# A Minibinder Against a Glutaredoxin Family Protein: Reading the Interface Residue by Residue

## The sequences and the site

The target is a glutaredoxin family protein from Chloroflexota, possibly one domain of a longer chain. The binder is a 77-residue minibinder.

Target sequence: MATQTKTIVLYTKKENCPDCEVAKRFLADHNIGYESKDVVENRDYMLELVQNYRSMSVPTLVVDGQAVIGFKKDEYEELLGL

Starting binder sequence: SEKYYLRALYDRGEDGKYRFTLFVYDEDNKLQFELEVDDFDNLSDEDKEEIEEVAKKFGVSVEEVEEAIKEAKEYKR

A model of the two together, with the target as the first chain:
Amino acid sequence: MATQTKTIVLYTKKENCPDCEVAKRFLADHNIGYESKDVVENRDYMLELVQNYRSMSVPTLVVDGQAVIGFKKDEYEELLGL
Amino acid sequence: SEKYYLRALYDRGEDGKYRFTLFVYDEDNKLQFELEVDDFDNLSDEDKEEIEEVAKKFGVSVEEVEEAIKEAKEYKR
């Protein structure tokens, strides 16, 4: 039996996104491993953001398929078990 | 003969204010252009001219540009 671990993805952009930098710092400060997906550099990630999570904002954190749109510290803590 | 695709985001910029950003992608899904649009709710003639210029530059319709920005507005909760 394969043991499932939490899948953690942060949809982000590199420039002109102060909340993206806050989210990245938050995850790093708590030693949370995640996959970073830059939605500006590749439209495929933009399509994932919109089609799968109904989000048109970065950052968007996805934990096991549950999305938090924008940086929301309390919601991040709840989904990540912090 | 090149084809382009549009998407807008609605989020906070470096000044702390929410705004729309239009992104134009090519057929390989690579970014070709980026434009900030401050107030989509009440498009001025100047805003419409800017949107028209983008549409002409990339061979897309003005409606397509406006729909991309409007879609982001509808998801801004």
């Amino acid at each position: 039996m394969a043991t499932q671990t939490k899948t953690i993805v942060l949809y982000t952009k590199k420039e002109n996104c102060p909340d993206c930098e806050v989210a990245k710092r938050f995850l790093a400060d708590h030693n949370i491993g995640y996959e970073s997906k830059d939605v500006v550099e590749n439209r495929d990630y933009m399509l994932e953001l919109v089609q799968n999570y109904r989000s048109m904002s970065v950052p968007t954190l996805v934990v096991d398929g549950q999305a938090v749109i924008g940086f929301k510290k309390d919601e991040y803590e709840e989904l990540l078990g912090l | 003969s090149e084809k382009y695709y549009l998407r807008a985001l609605y989020d906070r910029g470096e000044d702390g204010k929410y705004r729309f950003t239009l992104f134009v992608y090519d057929e390989d899904n690579k970014l070709q252009f980026e434009l900030e649009v401050d107030d989509f709710d009440n498009l001025s003639d100047e805003d419409k001219e800017e949107i028209e210029e983008v549409a002409k530059k990339f061979g897309v319709s003005v409606e397509e540009v406006e729909e991309a920005i409007k879609e982001a507005k509808e998801y801004k909760r």

Structures and outcomes alike are computed here; nothing has been measured in the laboratory.

Glutaredoxins are small thiol-disulfide exchange proteins, and the target's C17 belongs to the CxxC motif typical of the family. The site surrounds that motif. On one side lie target residues K13, N16, C17, P18 and D19, which are mostly polar or charged. In the middle, V39, V40, M46, L47, V50, M56 and V58 offer a greasy surface. R43 and D44 add charge at the edge.

In the starting design, strand 1 of the binder crosses the middle of this site. Its Y10 pairs backbone to backbone with target M56, while R7 and L9 lie against target methionines. Strand 2 and the loop after it face target V40 and R43, and helix 2 with the C-terminal tail covers target M56. Each variant below is compared with the best design so far.

## 1. L31→P

This variant replaces L31, in the loop after strand 2, with proline. It outperforms the starting design in silico, so P31 is carried forward. L31 makes only marginal contact with target V40 and E41, whereas P31 sits firmly against both. In exchange, the binder's Y25 loses its contact with V40 and its hydrogen bond to that residue's backbone. A plausible reason for the gain is that proline, rigid and nonpolar, suits a loop lying beside a valine.

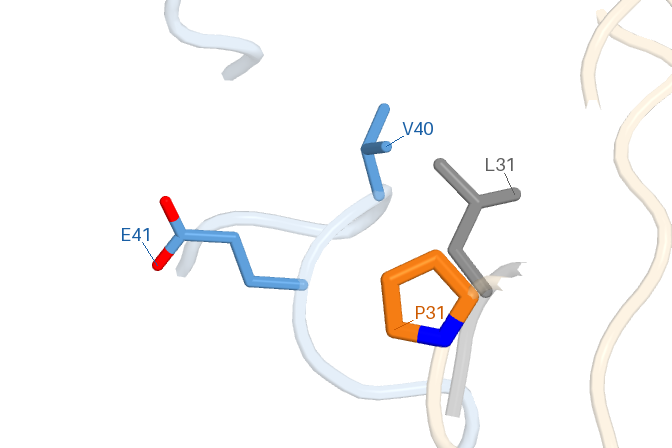
Close-up of L31→P with target residues V40 and E41; the old side chain is gray, the new one orange and the target's residues blue. Throughout, dashed lines are the polar contacts of just the one model drawn; the text follows the consensus of the predictions, so the two can differ.

## 2. R7→M

The replacement is in strand 1, where R7 becomes methionine. The variant scores above the best design so far and takes its place. R7 lies against target M46, V50 and M56, three nonpolar residues. M7 keeps M46, adds L47 and gives up the other two, though the binder's Y75 now reaches V50. The likely reason is polarity: methionine is uncharged and flexible, so it can cover a greasy surface without burying a positive charge.

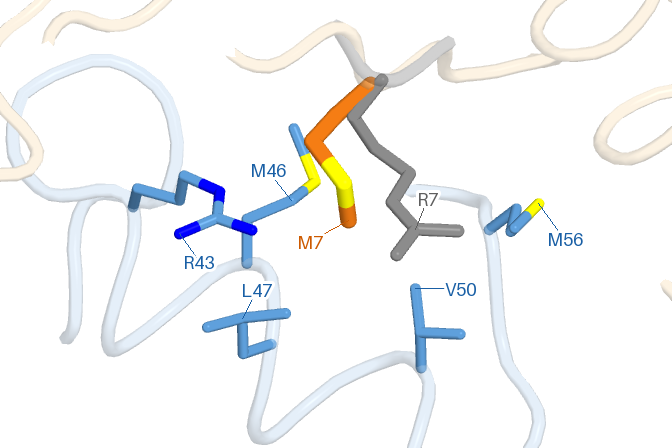
Close-up of R7→M, with target residues R43, M46, L47, V50 and M56.

## 3. F23→V

Here F23, in strand 2, becomes valine. The modelled interface improves, and V23 joins P31 and M7 in the best design so far. F23 touches target V40 and M46; the smaller V23 touches V40 alone. Nearby, the binder's L9 trades target V58 for V39, D11 gains contact with V58, and T21 reaches K13. Perhaps the smaller side chain gives its neighbors room to settle, although the contacts do not prove it.

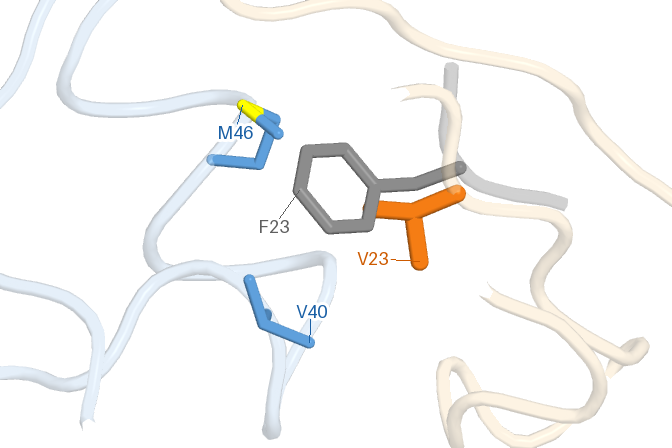
Close-up of F23→V, with target residues V40 and M46.

## 4. Y5→E

Y5, near the start of strand 1, is replaced by glutamate. Predicted binding is sharply reduced, and the best design so far stands. Y5 rests against target R43. E5 still does, and even adds a salt bridge to it. Meanwhile the binder's L9 loses target V39 and M56, and D11 loses S57. The new charge pair evidently does not compensate in the model, perhaps because glutamate lacks the broad aromatic face that tyrosine lays against arginine.

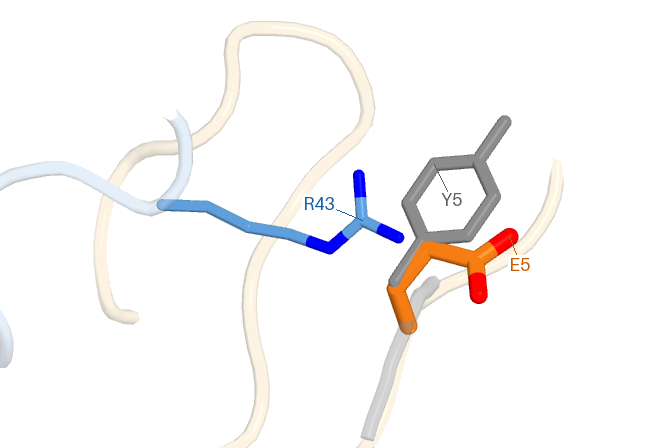
Close-up of Y5→E, with target residue R43.

## 5. D11→N

This replacement turns D11, in strand 1, into asparagine, a side chain of nearly the same size but without the charge. The variant underperforms in silico, so D11 stays. D11's side chain hydrogen-bonds to the backbone of target V58 and touches S57 and V58. N11 bonds to the backbone of N16 instead, touching C17 and V58. The binder's L9 also loses target V39 and M56, and E14 loses its contact with N16. The inference is that a neutral amide can still hydrogen-bond, but does not hold the aspartate's place.

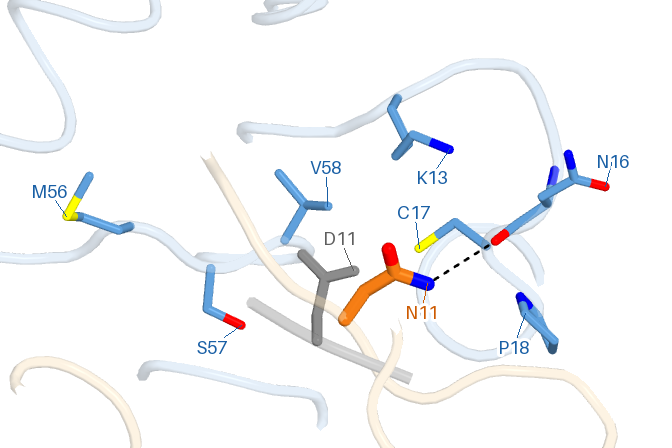
Close-up of D11→N, with target residues K13, N16, C17, P18, M56, S57 and V58.

## 6. N29→G

N29, in the loop after strand 2, becomes glycine. The result is a large predicted loss, and the replacement is dropped. N29 hydrogen-bonds to target R43 and D44, touches R43, and also pairs with R43 backbone to backbone. G29 keeps only the backbone pairing. At the far end of the binder, R77 loses its backbone hydrogen bond to target K72. The simplest reading is that glycine has no side chain with which to engage this polar pair.

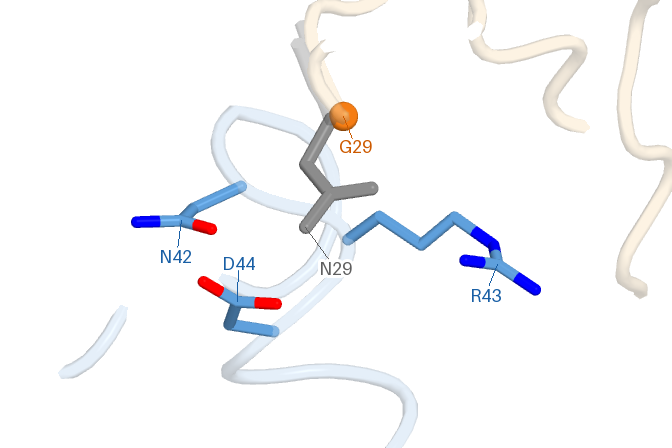
Close-up of N29→G, with target residues N42, R43 and D44.

## 7. E46→S

In helix 1, E46 is exchanged for serine. Predicted binding is essentially unchanged, and the best design so far keeps E46. Neither side chain makes a lasting contact with the target, and no other contact shifts. A position this remote probably has little direct say in the interface, even when a charge is removed.

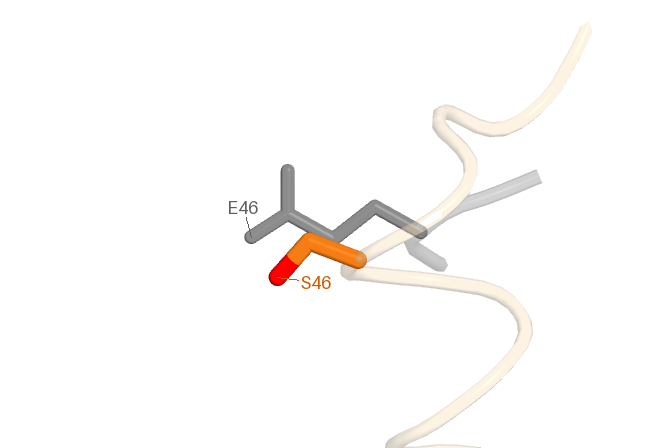
Close-up of E46→S; no target residue is close enough to be drawn.

## 8. Y10→F

Y10, in the middle of strand 1, loses its hydroxyl group by becoming phenylalanine. The variant scores far below the best design so far, and Y10 is retained. Y10 bonds through its backbone to target M56 and S57. F10 pairs with the backbones of M56 and V58, and its ring touches S57. Around it, the binder's L9 loses target M56, while D11 loses S57 and its bond to the backbone of V58. The missing hydroxyl has no listed partner on the target, so the contacts show a rearranged strand but not its cause.

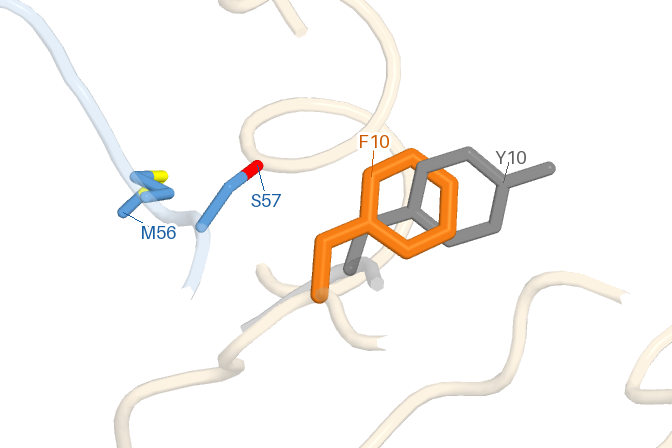
Close-up of Y10→F, with target residues M56 and S57.

## 9. L9→I

This variant swaps L9, in strand 1, for isoleucine, which has the same atoms branched differently. The modelled interface deteriorates badly, and L9 remains. L9 touches target V39, M46 and M56; I9 touches all three and adds S57 and V58. The neighbors pay for it: the binder's D11 loses S57 and its bond to the V58 backbone, and E14 exchanges N16 for P18. Size and polarity barely change, so side-chain shape is the likeliest culprit. More contacts at one residue need not mean a better prediction.

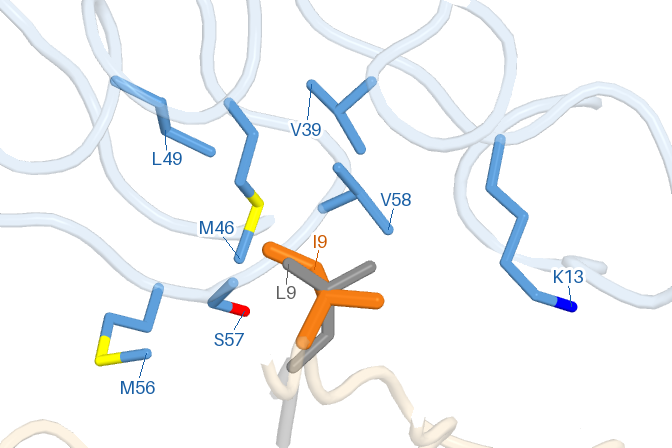
Close-up of L9→I, with target residues K13, V39, M46, L49, M56, S57 and V58.

## 10. E14→D

E14, in the loop after strand 1, is shortened to aspartate. Predicted binding is about the same, so E14 stays in place. Both residues touch target N16 and bond to it through the binder's own backbone. Since the charge is kept and the backbone bond does not rely on the side chain, a small change in length plausibly matters little.

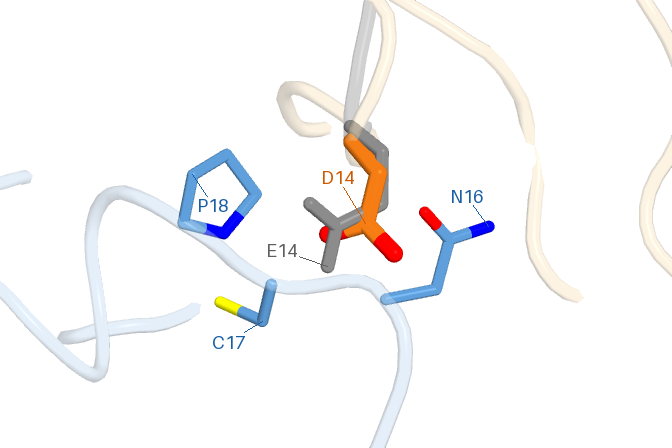
Close-up of E14→D, with target residues N16, C17 and P18.

## 11. E14→K

The same loop position now receives lysine, reversing its charge. Again the prediction hardly moves, and E14 is kept. K14 still touches target N16, but the backbone hydrogen bond to N16 is gone. Together with the aspartate variant, this suggests that the position tolerates different charges and that this one bond carries little predicted weight.

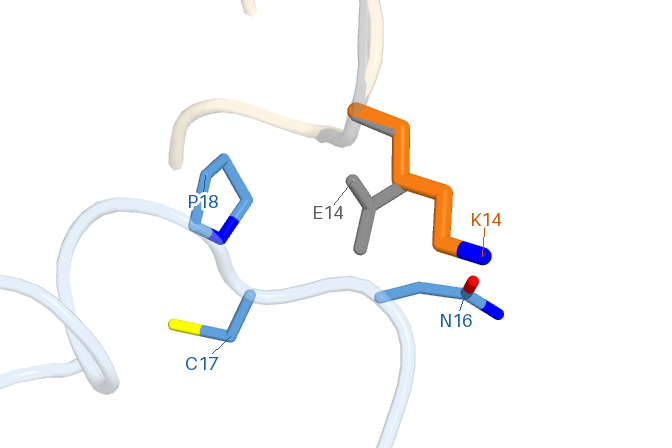
Close-up of E14→K, with target residues N16, C17 and P18.

## 12. A72→R

A72, in helix 2, is replaced by arginine. The variant underperforms in silico by a wide margin and is set aside. Both A72 and R72 touch target M56. Farther away, the binder's D11 gives up S57 and its bond to the V58 backbone for a salt bridge with K13, and E14 trades N16 for P18. A long, charged side chain is probably too bulky where a small alanine sits against methionine.

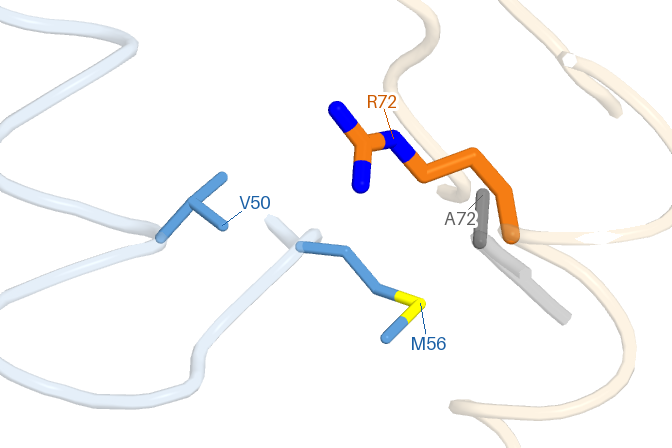
Close-up of A72→R, with target residues V50 and M56.

## 13. K76→I

In the C-terminal tail, K76 becomes isoleucine. A large predicted loss follows, and K76 stays. K76 only grazes target I69, and I76 has no lasting contact at all. The visible changes are in strand 1: the binder's L9 loses target V39 and M56, D11 loses S57, and Y10 adds a backbone pairing with V58. Nothing in these contacts explains why a peripheral replacement should cost so much.

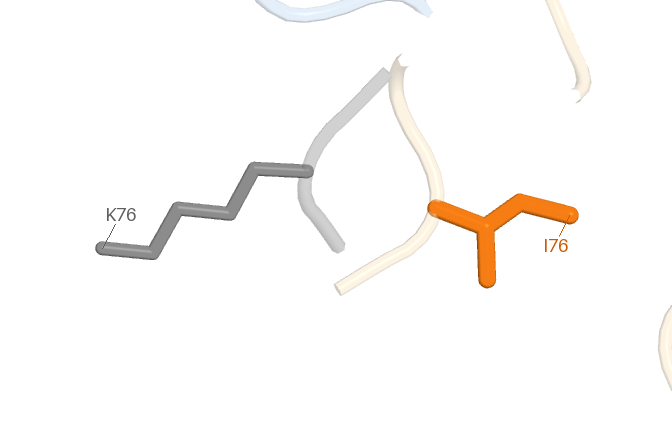
Close-up of K76→I, with the old binder laid onto the new pose; no target residue is close enough to be drawn.

## 14. T21→L

T21, in strand 2, is replaced by the larger, nonpolar leucine. The variant scores below the best design so far, which keeps T21. T21 rests against target K13, while L21 merely skims K13 and V40. The binder's E34 loses its salt bridge with K13, and R19 loses its hydrogen bond to the backbone of N16. D11 picks up a salt bridge with K13, without rescuing the prediction. Leucine may simply be a poor companion for a charged lysine.

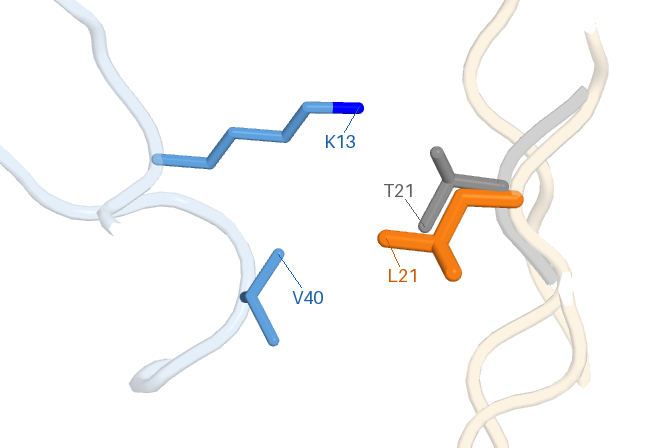
Close-up of T21→L, with target residues K13 and V40.

## 15. E34→H

E34, in strand 3, gives way to histidine. Predicted binding is heavily reduced, and E34 is retained. E34 forms a salt bridge with target K13; H34 loses it and only brushes V40. In strand 1, the binder's L9 again loses target V39 and M56, and D11 loses S57. The straightforward inference is that lysine loses a negatively charged partner.

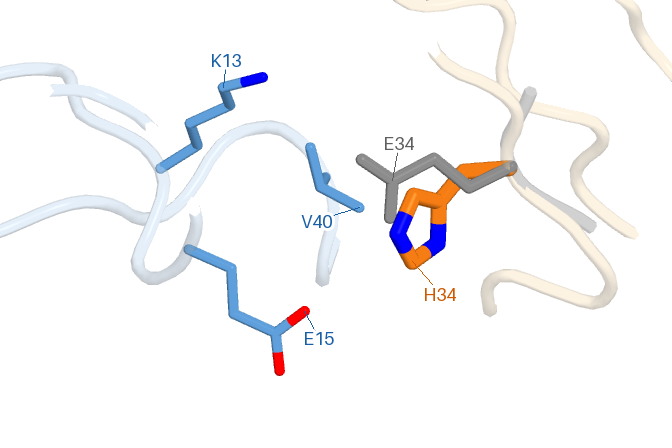
Close-up of E34→H, with target residues K13, E15 and V40.

## 16. G13→Y

At the end of strand 1, G13 is replaced by tyrosine. The modelled interface deteriorates severely, so G13 stays. G13 comes only lightly into contact with target N16 and P18, and Y13 has no lasting contact. The binder's L9 loses target M56, and D11 loses S57 and its bond to the V58 backbone. Going from no side chain to a large ring probably creates a crowding problem so close to the target.

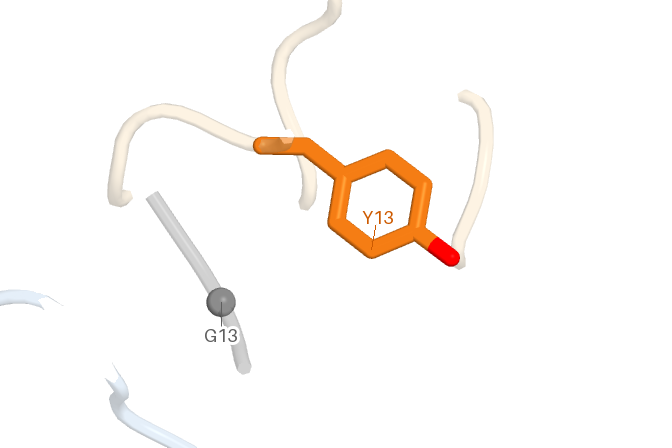
Close-up of G13→Y, with the old binder laid onto the new pose; no target residue is close enough to be drawn.

## 17. D11→G

Position 11 is tried again, this time with glycine. The predicted loss is large, and D11 remains in the best design so far. D11's contacts with target S57 and V58, including the hydrogen bond to the V58 backbone, all vanish. The binder's E14 also stops touching N16, and R19 loses its bond to the N16 backbone. Glycine offers no side chain to replace any of this, which may be why it fares worse than asparagine did against the same design.

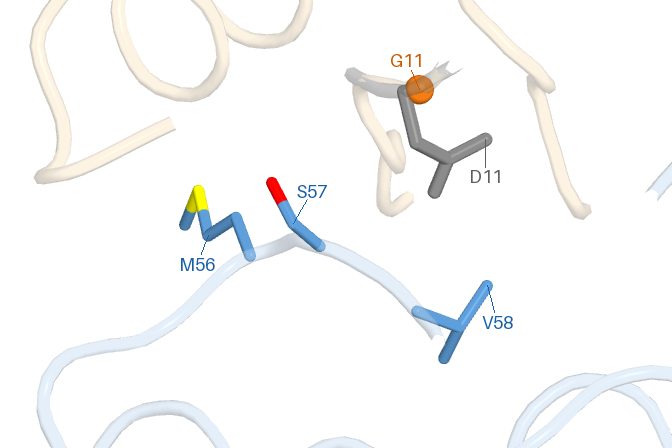
Close-up of D11→G, with target residues M56, S57 and V58.

## The best design overall

The best design is the starting sequence with three replacements: R7→M, F23→V and L31→P. It scores far above the starting design in silico.

Final binder sequence: SEKYYLMALYDRGEDGKYRFTLVVYDEDNKPQFELEVDDFDNLSDEDKEEIEEVAKKFGVSVEEVEEAIKEAKEYKR

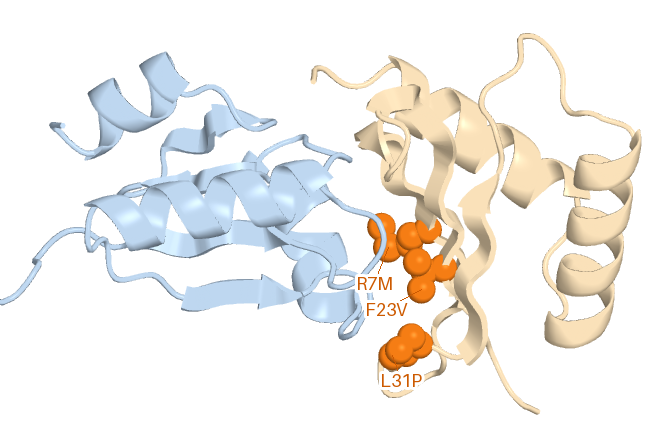
The whole final complex, with the target in pale blue, the binder in pale orange and the side chains that differ from the start as orange spheres.

## What this target wants from a binder

The predictions favor a strand laid across target M46, M56, S57 and V58, with a specific side chain at each step. At position 7, uncharged methionine is preferred to arginine against the greasy patch. At position 9, leucine is preferred to isoleucine. Position 10 favors tyrosine over phenylalanine, for reasons the contacts leave open. Position 11 favors aspartate, which reaches the V58 backbone; asparagine and glycine both lose that bond and score lower.

Around the strand, charge and polarity should match the target. The model favors glutamate at position 34 opposite K13, threonine over leucine at position 21, and asparagine at position 29 beside R43 and D44. Tyrosine at position 5 is preferred to glutamate against R43, despite the salt bridge glutamate gains.

Near target V40, compact nonpolar residues do well: valine at position 23 and proline at position 31. Space seems tight at positions 13 and 72, where glycine and alanine are preferred to tyrosine and arginine. Positions 14 and 46 look permissive for the replacements tried.

What to avoid, on these predictions, is arginine facing the methionine-rich patch, bulk where the binder is small, and the loss of polar side chains that engage R43, D44, K13 or the V58 backbone. Nor should a new contact be taken as a gain in itself: several variants add contacts and still score lower. Other contacts, such as R12 with target D19 and Y75 with target M56, are never varied here, so their importance remains open.